Mutating an antibody against a Chitinophaga DUF5017 protein

The target is a DUF5017 domain-containing protein from Chitinophaga, possibly just one domain of it.

Target sequence: MKTVLIILSILTMTVSCKKEPKLDTPDFNLTASSVTFEAGKEGQFDFEGTAGIISFYSGETGFEYAPPGTAGSVNKSVTVKGYSDARPTKFTYTYAAKGTYKAFFVAKNVNIYAGKEVVRAITVTVTD

The site spans strands and loops, mainly around target residues 53–57, 67–83 and 106–117. The binder is an antibody Fv.

Starting design: VH: EVQLVESGGVLVKPGGSLKLSCAASGFTFRDHEMSWVRQTPEKRLEWVATIINDGSDKYYTDDVKGRFTVSRDNARNNLFLQMSHLRSEDTGIYYCSRINPIASFDFWGRGTTLTVSS VL: DIQMTQSPTSLSVSVGETVTITCRISENVRFLLAWYQQKEGKSPQLLVYAEDFLADGVPSRFSGSGSGTQYSLKINSLQSEDFGNYYCQHYKNGRFTFGGGTKVEIK

Co-folded model of the target and the binder:
């Protein structure tokens, strides 16, 4: 029973007489559209659903999200979830300075045939 | 600990044949697609061949089709590259590499050096 | 065939500087783009996969970005252990292609 659900990882390169596996858009959502954190203290984001890989862009200088196809400076992401069976329900992050940030979670489902992504924005208000 | 240890690289004359081996340990070998990647003396990386988990499908860069055959022994955790009709441009370090499910080489062996020279 | 052009070919930089390496690709390749580091005398190691996701154990000073036909690898505040060769890599239709490499040297 349990083994049947895990077997999927072995099929990715077999193409000759078979249809490519369908790849679903990530079912990944944040539970809120805004949050308020204290500067220098750990804040928490809460999730519903999951994705194959998930990255976070805090909206701080150097950590700003740029949509696909946008030319410009390279910005850093923070790892939320790598390729694994994990299903995290939360992510914690500490903002150093007060302000208002537009943060983004980028959730991707990827295999050797295709990729699908969703981008979830959240407004973060950081207080003293 | 994942380990990939290549062997069999030597000096060979043009037109010669050689079989490279890679011993794998520290992971369930039969669950992973495996590749050979070579590095030229100029430090360029070139993918050579890939074999899927059960060995039923194999993929090759164009330069080596008809000359190289990749194979695996899942009972003994070995990957192989049988090479024939070797050319000077086949000279390089041959790496055994593991592929993750999204087509990236997540572990590399130490490499074995093949020199094809008269 | 997909052409991949990596630039610059080499860099001479000091510890603490920020480095950006660029990979241009002749086709839109979305998702299956990776970056590798090769230190002198060592095998390549995966740094970034799926365009912008850091591999396990890679320091946060590394970042990947871009999509489609242009991708970049950034090293913030370069450390002495970061010098070596860097390669981008794409996968499509059973084939892997590497960029030509960038040698990062300590000034």
């Amino acid at each position: 029973m349990k083994t049947v659900l895990i077997i999927l990882s072995i099929l990715t390169m077999t193409v000759s007489c078979k249809k490519e596996p369908k790849l679903d858009t990530p079912d990944f959502n944040l539970t809120a559209s805004s949050v308020t954190f204290e500067a220098g203290k750990e804040g928490q984001f809460d999730f519903e659903g999951t994705a194959g890989i998930i990255s976070f862009y805090s909206g701080e200088t150097g950590f700003e999200y740029a949509p696909p196809g946008t030319a410009g400076s390279v910005n850093k992401s923070v790892t939320v979830k790598g390729y694994s069976d994990a299903r995290p329900t939360k992510f914690t992050y500490t903002y150093a300075a007060k302000g208002t940030y537009k943060a983004f979670f980028v959730a991707k489902n990827v295999n050797i045939y295709a990729g699908k992504e969703v981008v979830r924005a959240i407004t973060v208000t950081v207080t003293d | 600990e994942v380990q990939l240890v290549e062997s069999g690289g030597v000096l060979v004359k043009p037109g010669g044949s050689l079989k490279l081996s890679c011993a794998a340990s520290g992971f369930t070998f039969r669950d992973h697609e495996m590749s050979w990647v070579r590095q030229t003396p100029e430090k360029r990386l070139e993918w050579v061949a890939t074999i899927i988990n059960d060995g039923s499908d194999k993929y090759y860069t164009d330069d080596v089709k008809g000359r190289f055959t990749v194979s695996r022994d899942n009972a003994r955790n070995n990957l192989f590259l049988q090479m024939s009709h070797l050319r000077s441009e086949d000279t390089g370090i041959y790496y055994c590499s593991r592929i993750n499910p999204i087509a990236s080489f997540d572990f590399w062996g130490r490499g074995t050096t093949l020199t094809v020279s008269s | 065939d997909i052409q991949m052009t990596q630039s610059p070919t080499s860099l001479s930089v000091s510890v603490g500087e920020t480095v950006t390496i660029t990979c241009r690709i002749s086709e839109n390749v979305r998702f299956l783009l990776a970056w590798y580091q090769q230190k002198e005398g060592k095998s390549p190691q995966l740094l970034v996969y799926a365009e912008d996701f850091l591999a396990d154990g890679v320091p946060s000073r590394f970042s990947g970005s871009g999509s489609g036909t242009q991708y970049s690898l950034k090293i913030n505040s370069l450390q002495s252990e970061d010098f070596g060769n860097y390669y981008c890599q794409h996968y499509k239709n059973g084939r892997f292609t590497f960029g030509g490499g960038t040698k990062v040297e300590i000034k």

Binder residues carry VH or VL, numbered sequentially along each chain; unprefixed residues are the target's. Every structure and outcome here is a model's prediction, unverified by experiment. Each step mutates the baseline, the best design so far.

1. Q: VH E33 in CDR-H1 has no steady contact, while VL D52 in CDR-L2 hydrogen-bonds to Y57 and S77 and forms a salt bridge with K108. What does VH E33->H + VL D52->E do to binding?

A: Predicted binding strengthens, and this becomes the baseline. In a shifted pose, the histidine grazes I112. The glutamate keeps those partners, adds a hydrogen bond to S55 and packs against Y57, perhaps thanks to its longer reach.

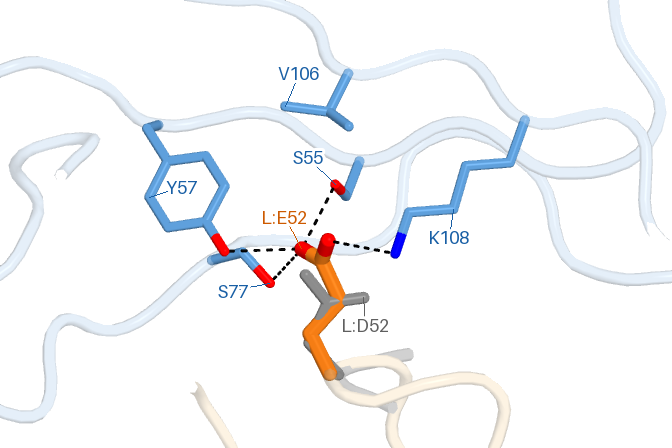
VL D52->E near S55, Y57, S77 and K108, with the old side chain gray, the new one orange and target residues blue. Each close-up shows one of several predicted models, with close polar atoms joined by dashes; the discussion ignores those that don't recur across predictions.

2. Q: VH D106 in CDR-H3 brushes Y83, and framework VL Y49 packs against it. Is VH D106->I + VL Y49->F expected to increase affinity?

A: No, a decrease is expected. The pose changes, with the phenylalanine against I53, G82 and Y83, and the isoleucine grazing Y83 and S84. Both mutations remove polar groups, but the contacts offer no clear explanation.

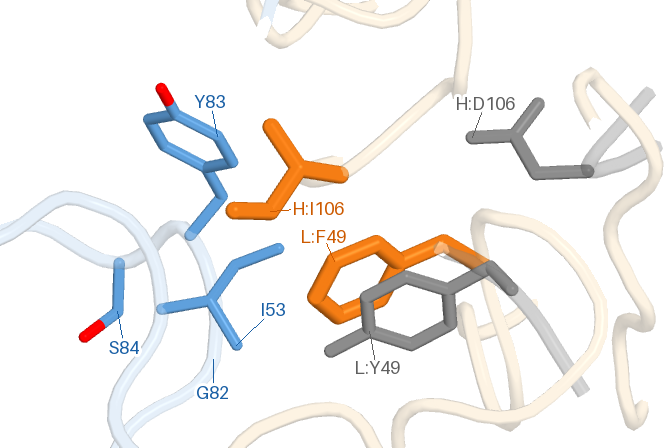
VL Y49->F + VH D106->I with I53, G82, Y83 and S84.

3. Q: VL L32 in CDR-L1 rests on V110 and I112, and VL Y49 on Y83. Does binding get worse or better with VL L32->T + VL Y49->F?

A: Much worse, the model predicts. It cannot place the antibody reliably, so new contacts are unknown. Small, polar threonine may cover this hydrophobic patch poorly.

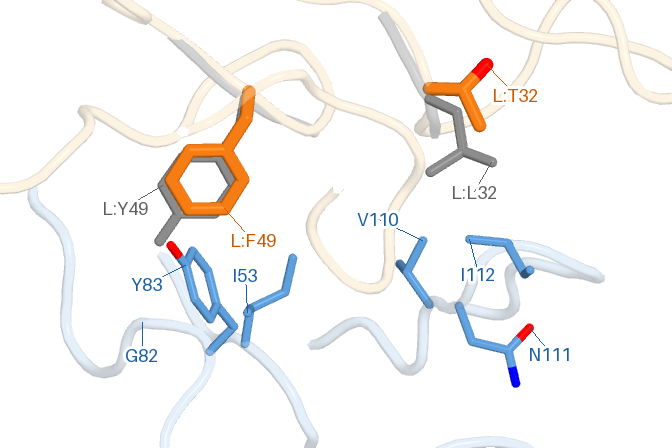
VL Y49->F + VL L32->T laid onto the baseline pose, near I53, Y83, V110 and I112.

4. Q: VH D106 grazes Y83. VL R30 in CDR-L1 forms a salt bridge with E117, close to the like-charged K108. Would VH D106->V + VL R30->I help or hurt?

A: Hurt, by prediction. The valine has no steady contact, the isoleucine only brushes E117, and the shifted pose separates VL E52 from Y57. The salt bridge may be worth the nearby repulsion.

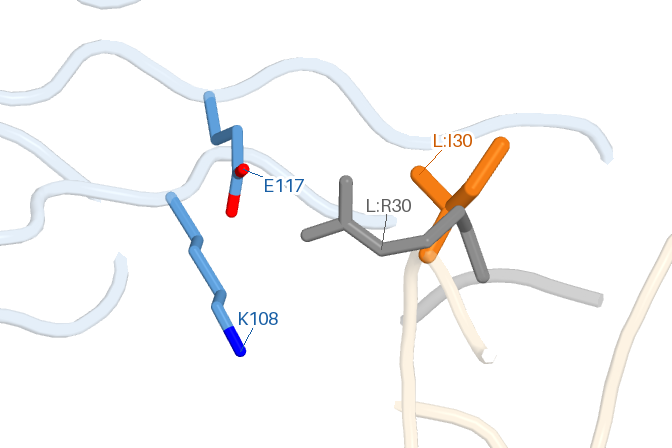
VL R30->I with K108 and E117.

5. Q: VH I102 in CDR-H3 packs against Y83 and V110, and VL Y91 in CDR-L3 against I112. Would VH I102->V + VL Y91->W bind weaker or stronger?

A: Much stronger in the model, so both mutations carry forward. The smaller valine sits against I53 and Y83, while the tryptophan keeps the I112 packing and hydrogen-bonds to its backbone. A better fit at either position could be responsible.

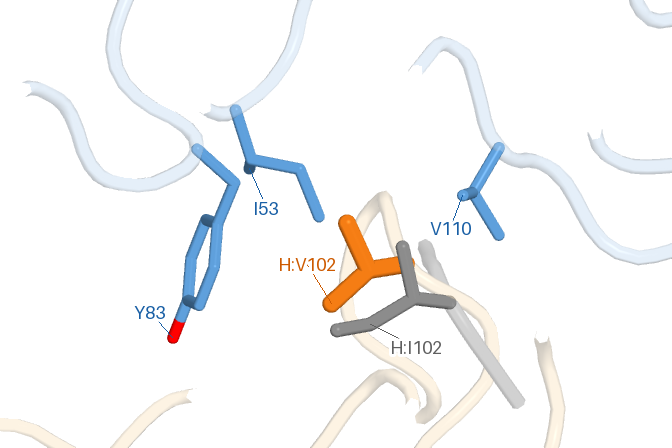
VH I102->V with I53, Y83 and V110.

6. Q: VH R30 in CDR-H1 has no steady contact, while VH H33 now packs against I112. Does VH R30->Y + VH H33->G weaken the interaction?

A: Yes, it is predicted to. Neither new residue holds a contact, and VH V102 trades I53 for V110. Having no side chain, glycine leaves I112 less covered, a plausible cost.

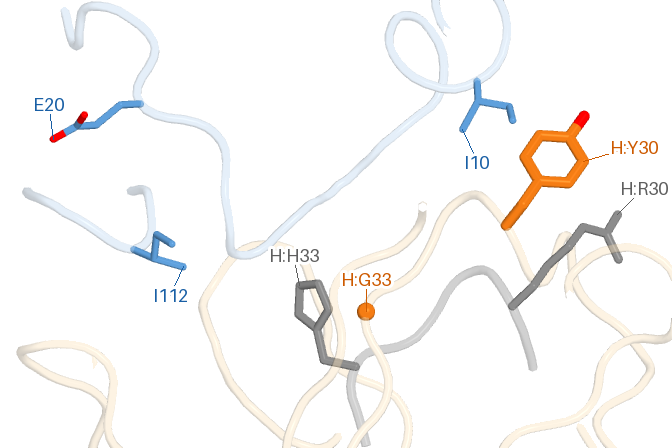
VH H33->G + VH R30->Y with I10, E20 and I112.

7. Q: VH S56 in CDR-H2 has no stable partner, and VL F53 in CDR-L2 lies across I53, I54, S55 and K108. What follows from VH S56->G + VL F53->L?

A: Computed binding weakens. The glycine makes no steady contact, and the leucine keeps only I53 and S55. A flat ring probably covers these strands better.

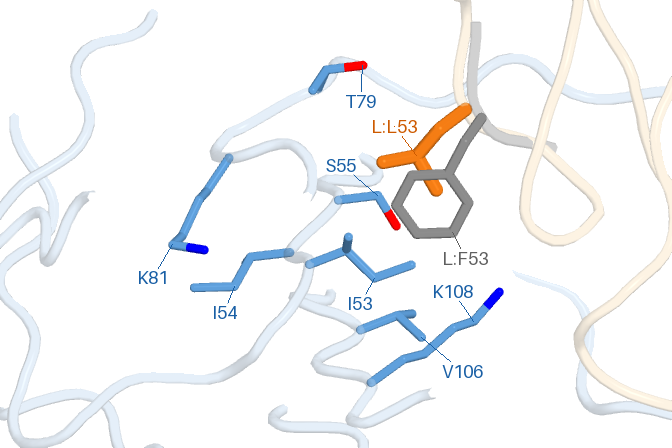
VL F53->L with I53, I54, S55 and K108.

8. Q: VH D54 in CDR-H2 lacks a steady contact, and VL F53 covers I53–S55 and K108. Should VH D54->Y + VL F53->W raise affinity?

A: No, a large drop is expected. The tyrosine packs against and hydrogen-bonds to K18. The tryptophan trades S55 and K108 for T79–G82, and VL E52 loses Y57, suggesting that the bigger ring disturbs its neighbor.

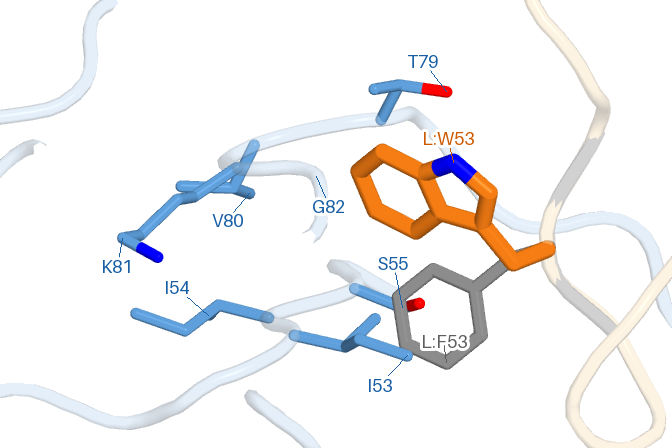
VL F53->W with I53–S55 and T79–G82.

9. Q: VH N100 in CDR-H3 touches Y83, and VL F31 in CDR-L1 spans V110 and G115–E117. Is binding worse or better with VH N100->Q + VL F31->L?

A: Far worse, as modelled. The pose shifts, the glutamine only skims Y83 and I112, and the leucine reaches just K108 and G115. Both positions seem to lose close packing.

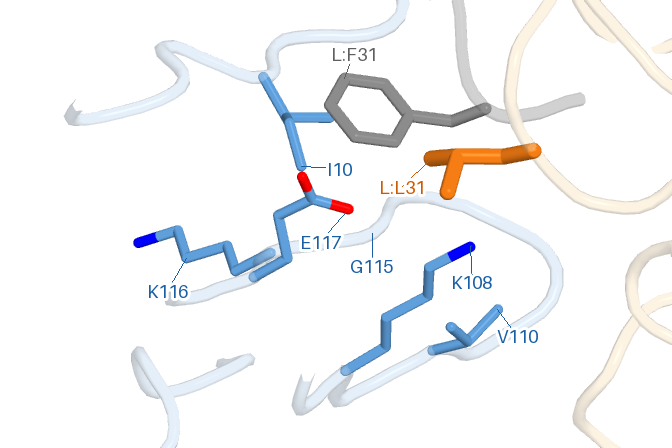
VL F31->L with K108, V110 and G115–E117.

10. Q: VL L54 in CDR-L2 grazes T79, and VL W91 packs against I112 and hydrogen-bonds to its backbone. Would VL L54->F + VL W91->I help or hurt?

A: Help, the model says, making this the baseline. The new residues merely brush T79 and I112, but VH Y59 gains a hydrogen bond to Y113, VH A103 meets N111, and VL L32 moves from V110 and I112 to Y113. Less bulk may let this target loop settle differently; the tryptophan's hydrogen bond appears dispensable.

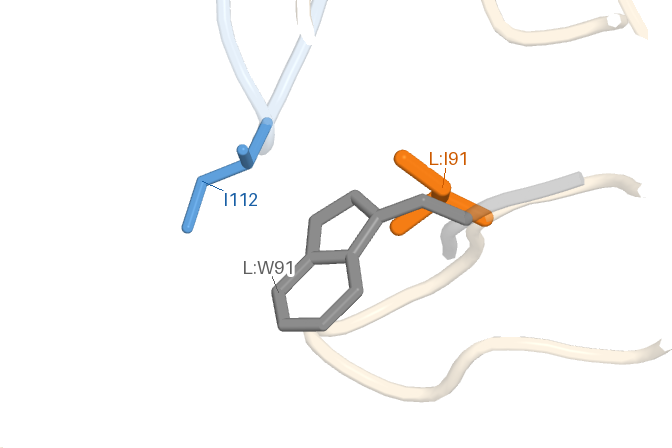
VL W91->I with I112.

11. Q: VL L32 rests on Y113 and A114, and VL A50 in CDR-L2 hydrogen-bonds through its backbone to K108. Would VL L32->M + VL A50->K bind weaker or stronger?

A: Much weaker, by prediction. The methionine keeps only A114. The lysine retains the backbone bond and packs against I53 and V110, but its bulk and positive charge may sit badly beside K108.

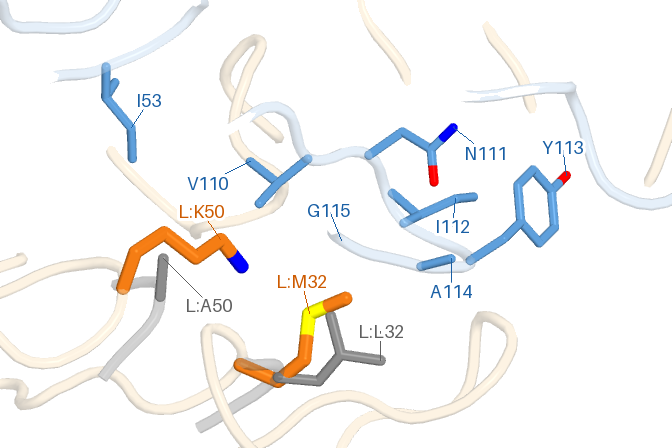
VL L32->M + VL A50->K with I53, V110, Y113 and A114.

12. Q: VL R30 touches P68 and pairs with E117, while VL F53 covers I53–S55 and K108. Does VL R30->D + VL F53->D weaken the interaction?

A: Yes, the predicted loss is large. VL D30 only grazes A114 and G115, and VL D53 makes just a hydrogen bond to S55. That seems poor compensation for a salt bridge and aromatic packing.

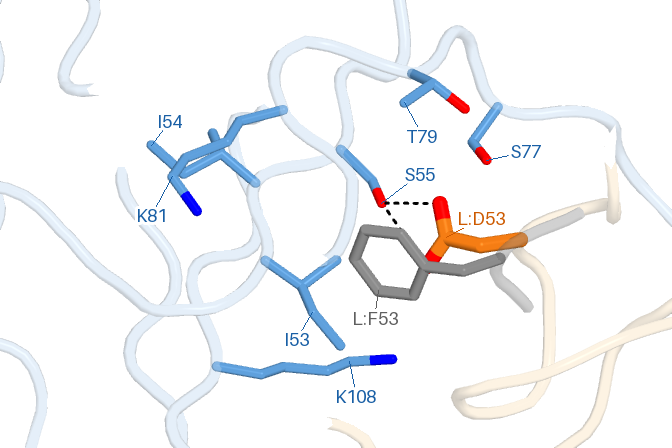
VL F53->D with I53, I54, S55 and K108.

13. Q: VL R30 pairs with E117, and VL F54 skims T79. What does VL R30->D + VL F54->L do to binding?

A: Modelled binding weakens. The aspartate only brushes G115, and the leucine has no steady contact. An acid cannot pair with E117, a likely cost here and in step 12, whose larger drop points toward the loss of VL F53.

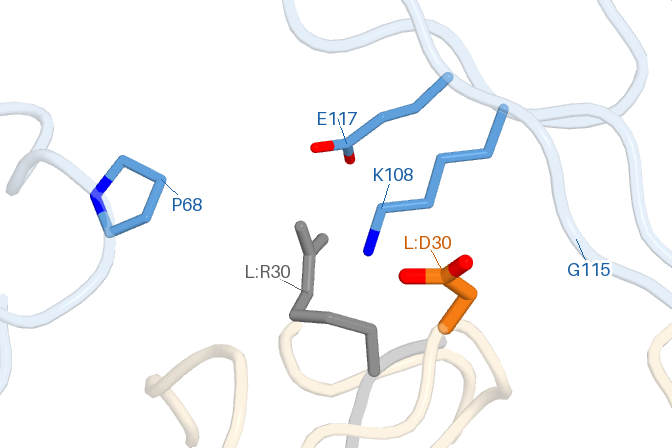
VL R30->D with P68, K108, G115 and E117.

14. Q: VH V102 and VL Y49 both pack against I53 and Y83. Is VH V102->M + VL Y49->K expected to increase affinity?

A: No, a steep decrease is expected. The methionine keeps both partners, but the lysine holds neither, and VL A50 loses its bond to K108. A charged chain probably suits this hydrophobic surface poorly.

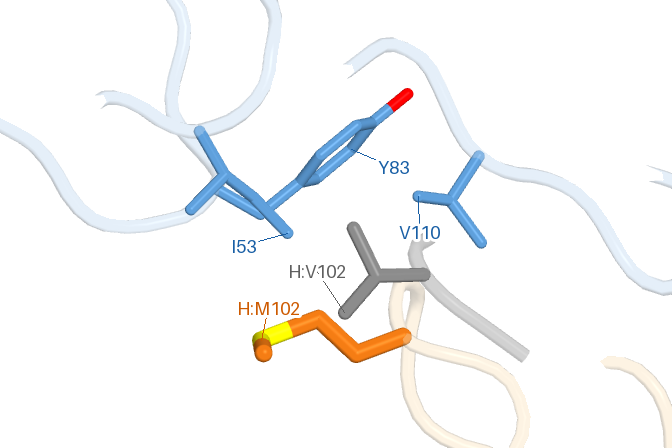
VH V102->M with I53, Y83 and V110.

15. Q: VH D54 has no stable partner, and VL Y49 lies against I53 and Y83. Does binding get worse or better with VH D54->W + VL Y49->D?

A: Much worse in the prediction. The tryptophan finds no steady contact, the aspartate only grazes Y83, and VH D106 loses its hydrogen bond to Y83. Neither charge appears to replace the tyrosine.

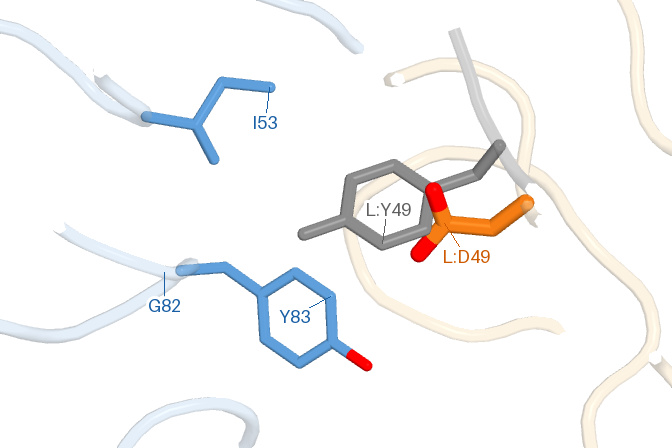
VL Y49->D with I53, G82 and Y83.

16. Q: VH P101 in CDR-H3 packs against Y83, and the VL A50 backbone bonds to K108. Would VH P101->A + VL A50->W help or hurt?

A: Hurt badly, as computed. The pose shifts and the alanine only brushes V110. The tryptophan packs against I53, K108 and V110 but loses the backbone bond. Crowding there, or a looser CDR-H3 without proline, could explain it.

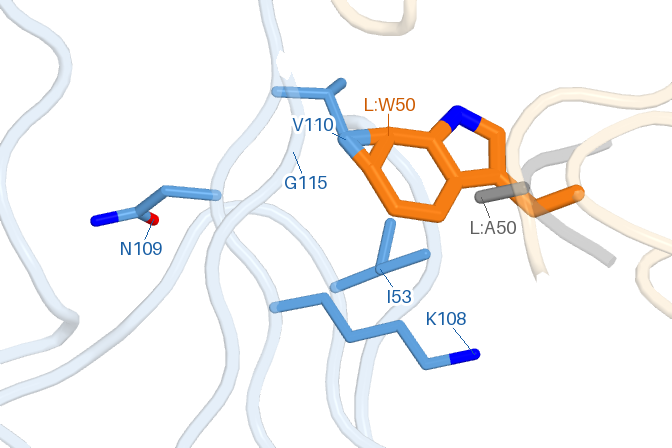
VL A50->W with I53, K108 and V110.

17. Q: VH D54 holds no contact, and VL F53 spans I53–S55 and K108. Would VH D54->M + VL F53->W bind weaker or stronger?

A: Much weaker, the model predicts. The methionine has no steady contact. The tryptophan again leaves K108 and reaches T79, K81 and G82, while VL E52 loses its S55 bond and Y57 packing. This echo of step 8 suggests an oversized ring, though both variants also replace VH D54.

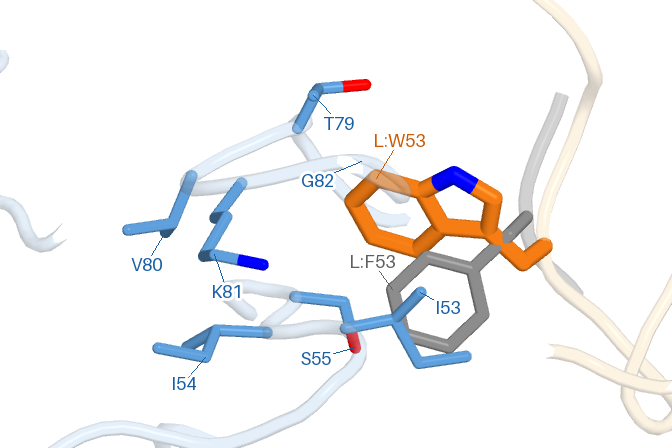
VL F53->W with I53–S55 and T79–G82.

The best design comes from step 10 and differs from the start by VH E33->H + VH I102->V + VL D52->E + VL L54->F + VL Y91->I. It is predicted to bind far better, with a confidently modelled interface.

Final design: VH: EVQLVESGGVLVKPGGSLKLSCAASGFTFRDHHMSWVRQTPEKRLEWVATIINDGSDKYYTDDVKGRFTVSRDNARNNLFLQMSHLRSEDTGIYYCSRINPVASFDFWGRGTTLTVSS VL: DIQMTQSPTSLSVSVGETVTITCRISENVRFLLAWYQQKEGKSPQLLVYAEEFFADGVPSRFSGSGSGTQYSLKINSLQSEDFGNYYCQHIKNGRFTFGGGTKVEIK

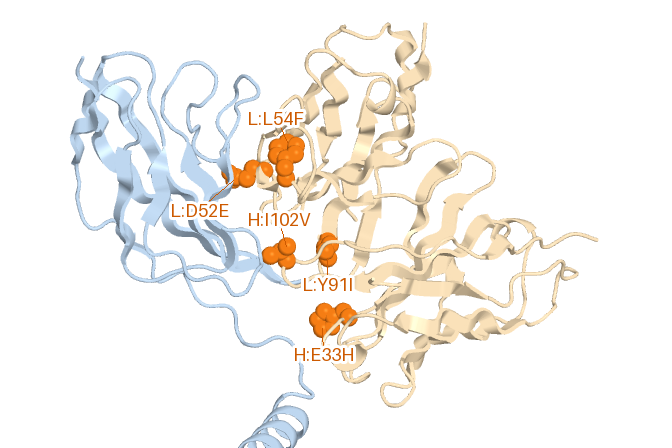
The final complex, target pale blue and binder pale orange, with side chains that differ from the start as orange spheres.

So what does this target want? Mutations come in pairs, so individual preferences are inferred. Around K108, the predictions favor a small VL A50, acidic VL E51 and VL E52, and phenylalanine at VL 53. For I53 and Y83, they favor VL Y49 and a compact VH V102, with VH N100, P101 and D106 retained. Along N111–E117, they favor VH H33, Y59 and A103, hydrophobic VL F31, L32 and I91, and a positive VL R30 facing E117.

They disfavor charge at VL 49, bulk at VL 50, leucine, aspartate or tryptophan at VL 53, and loss of the VL R30 salt bridge. Extra contacts are no guarantee when a larger side chain unsettles its neighbors.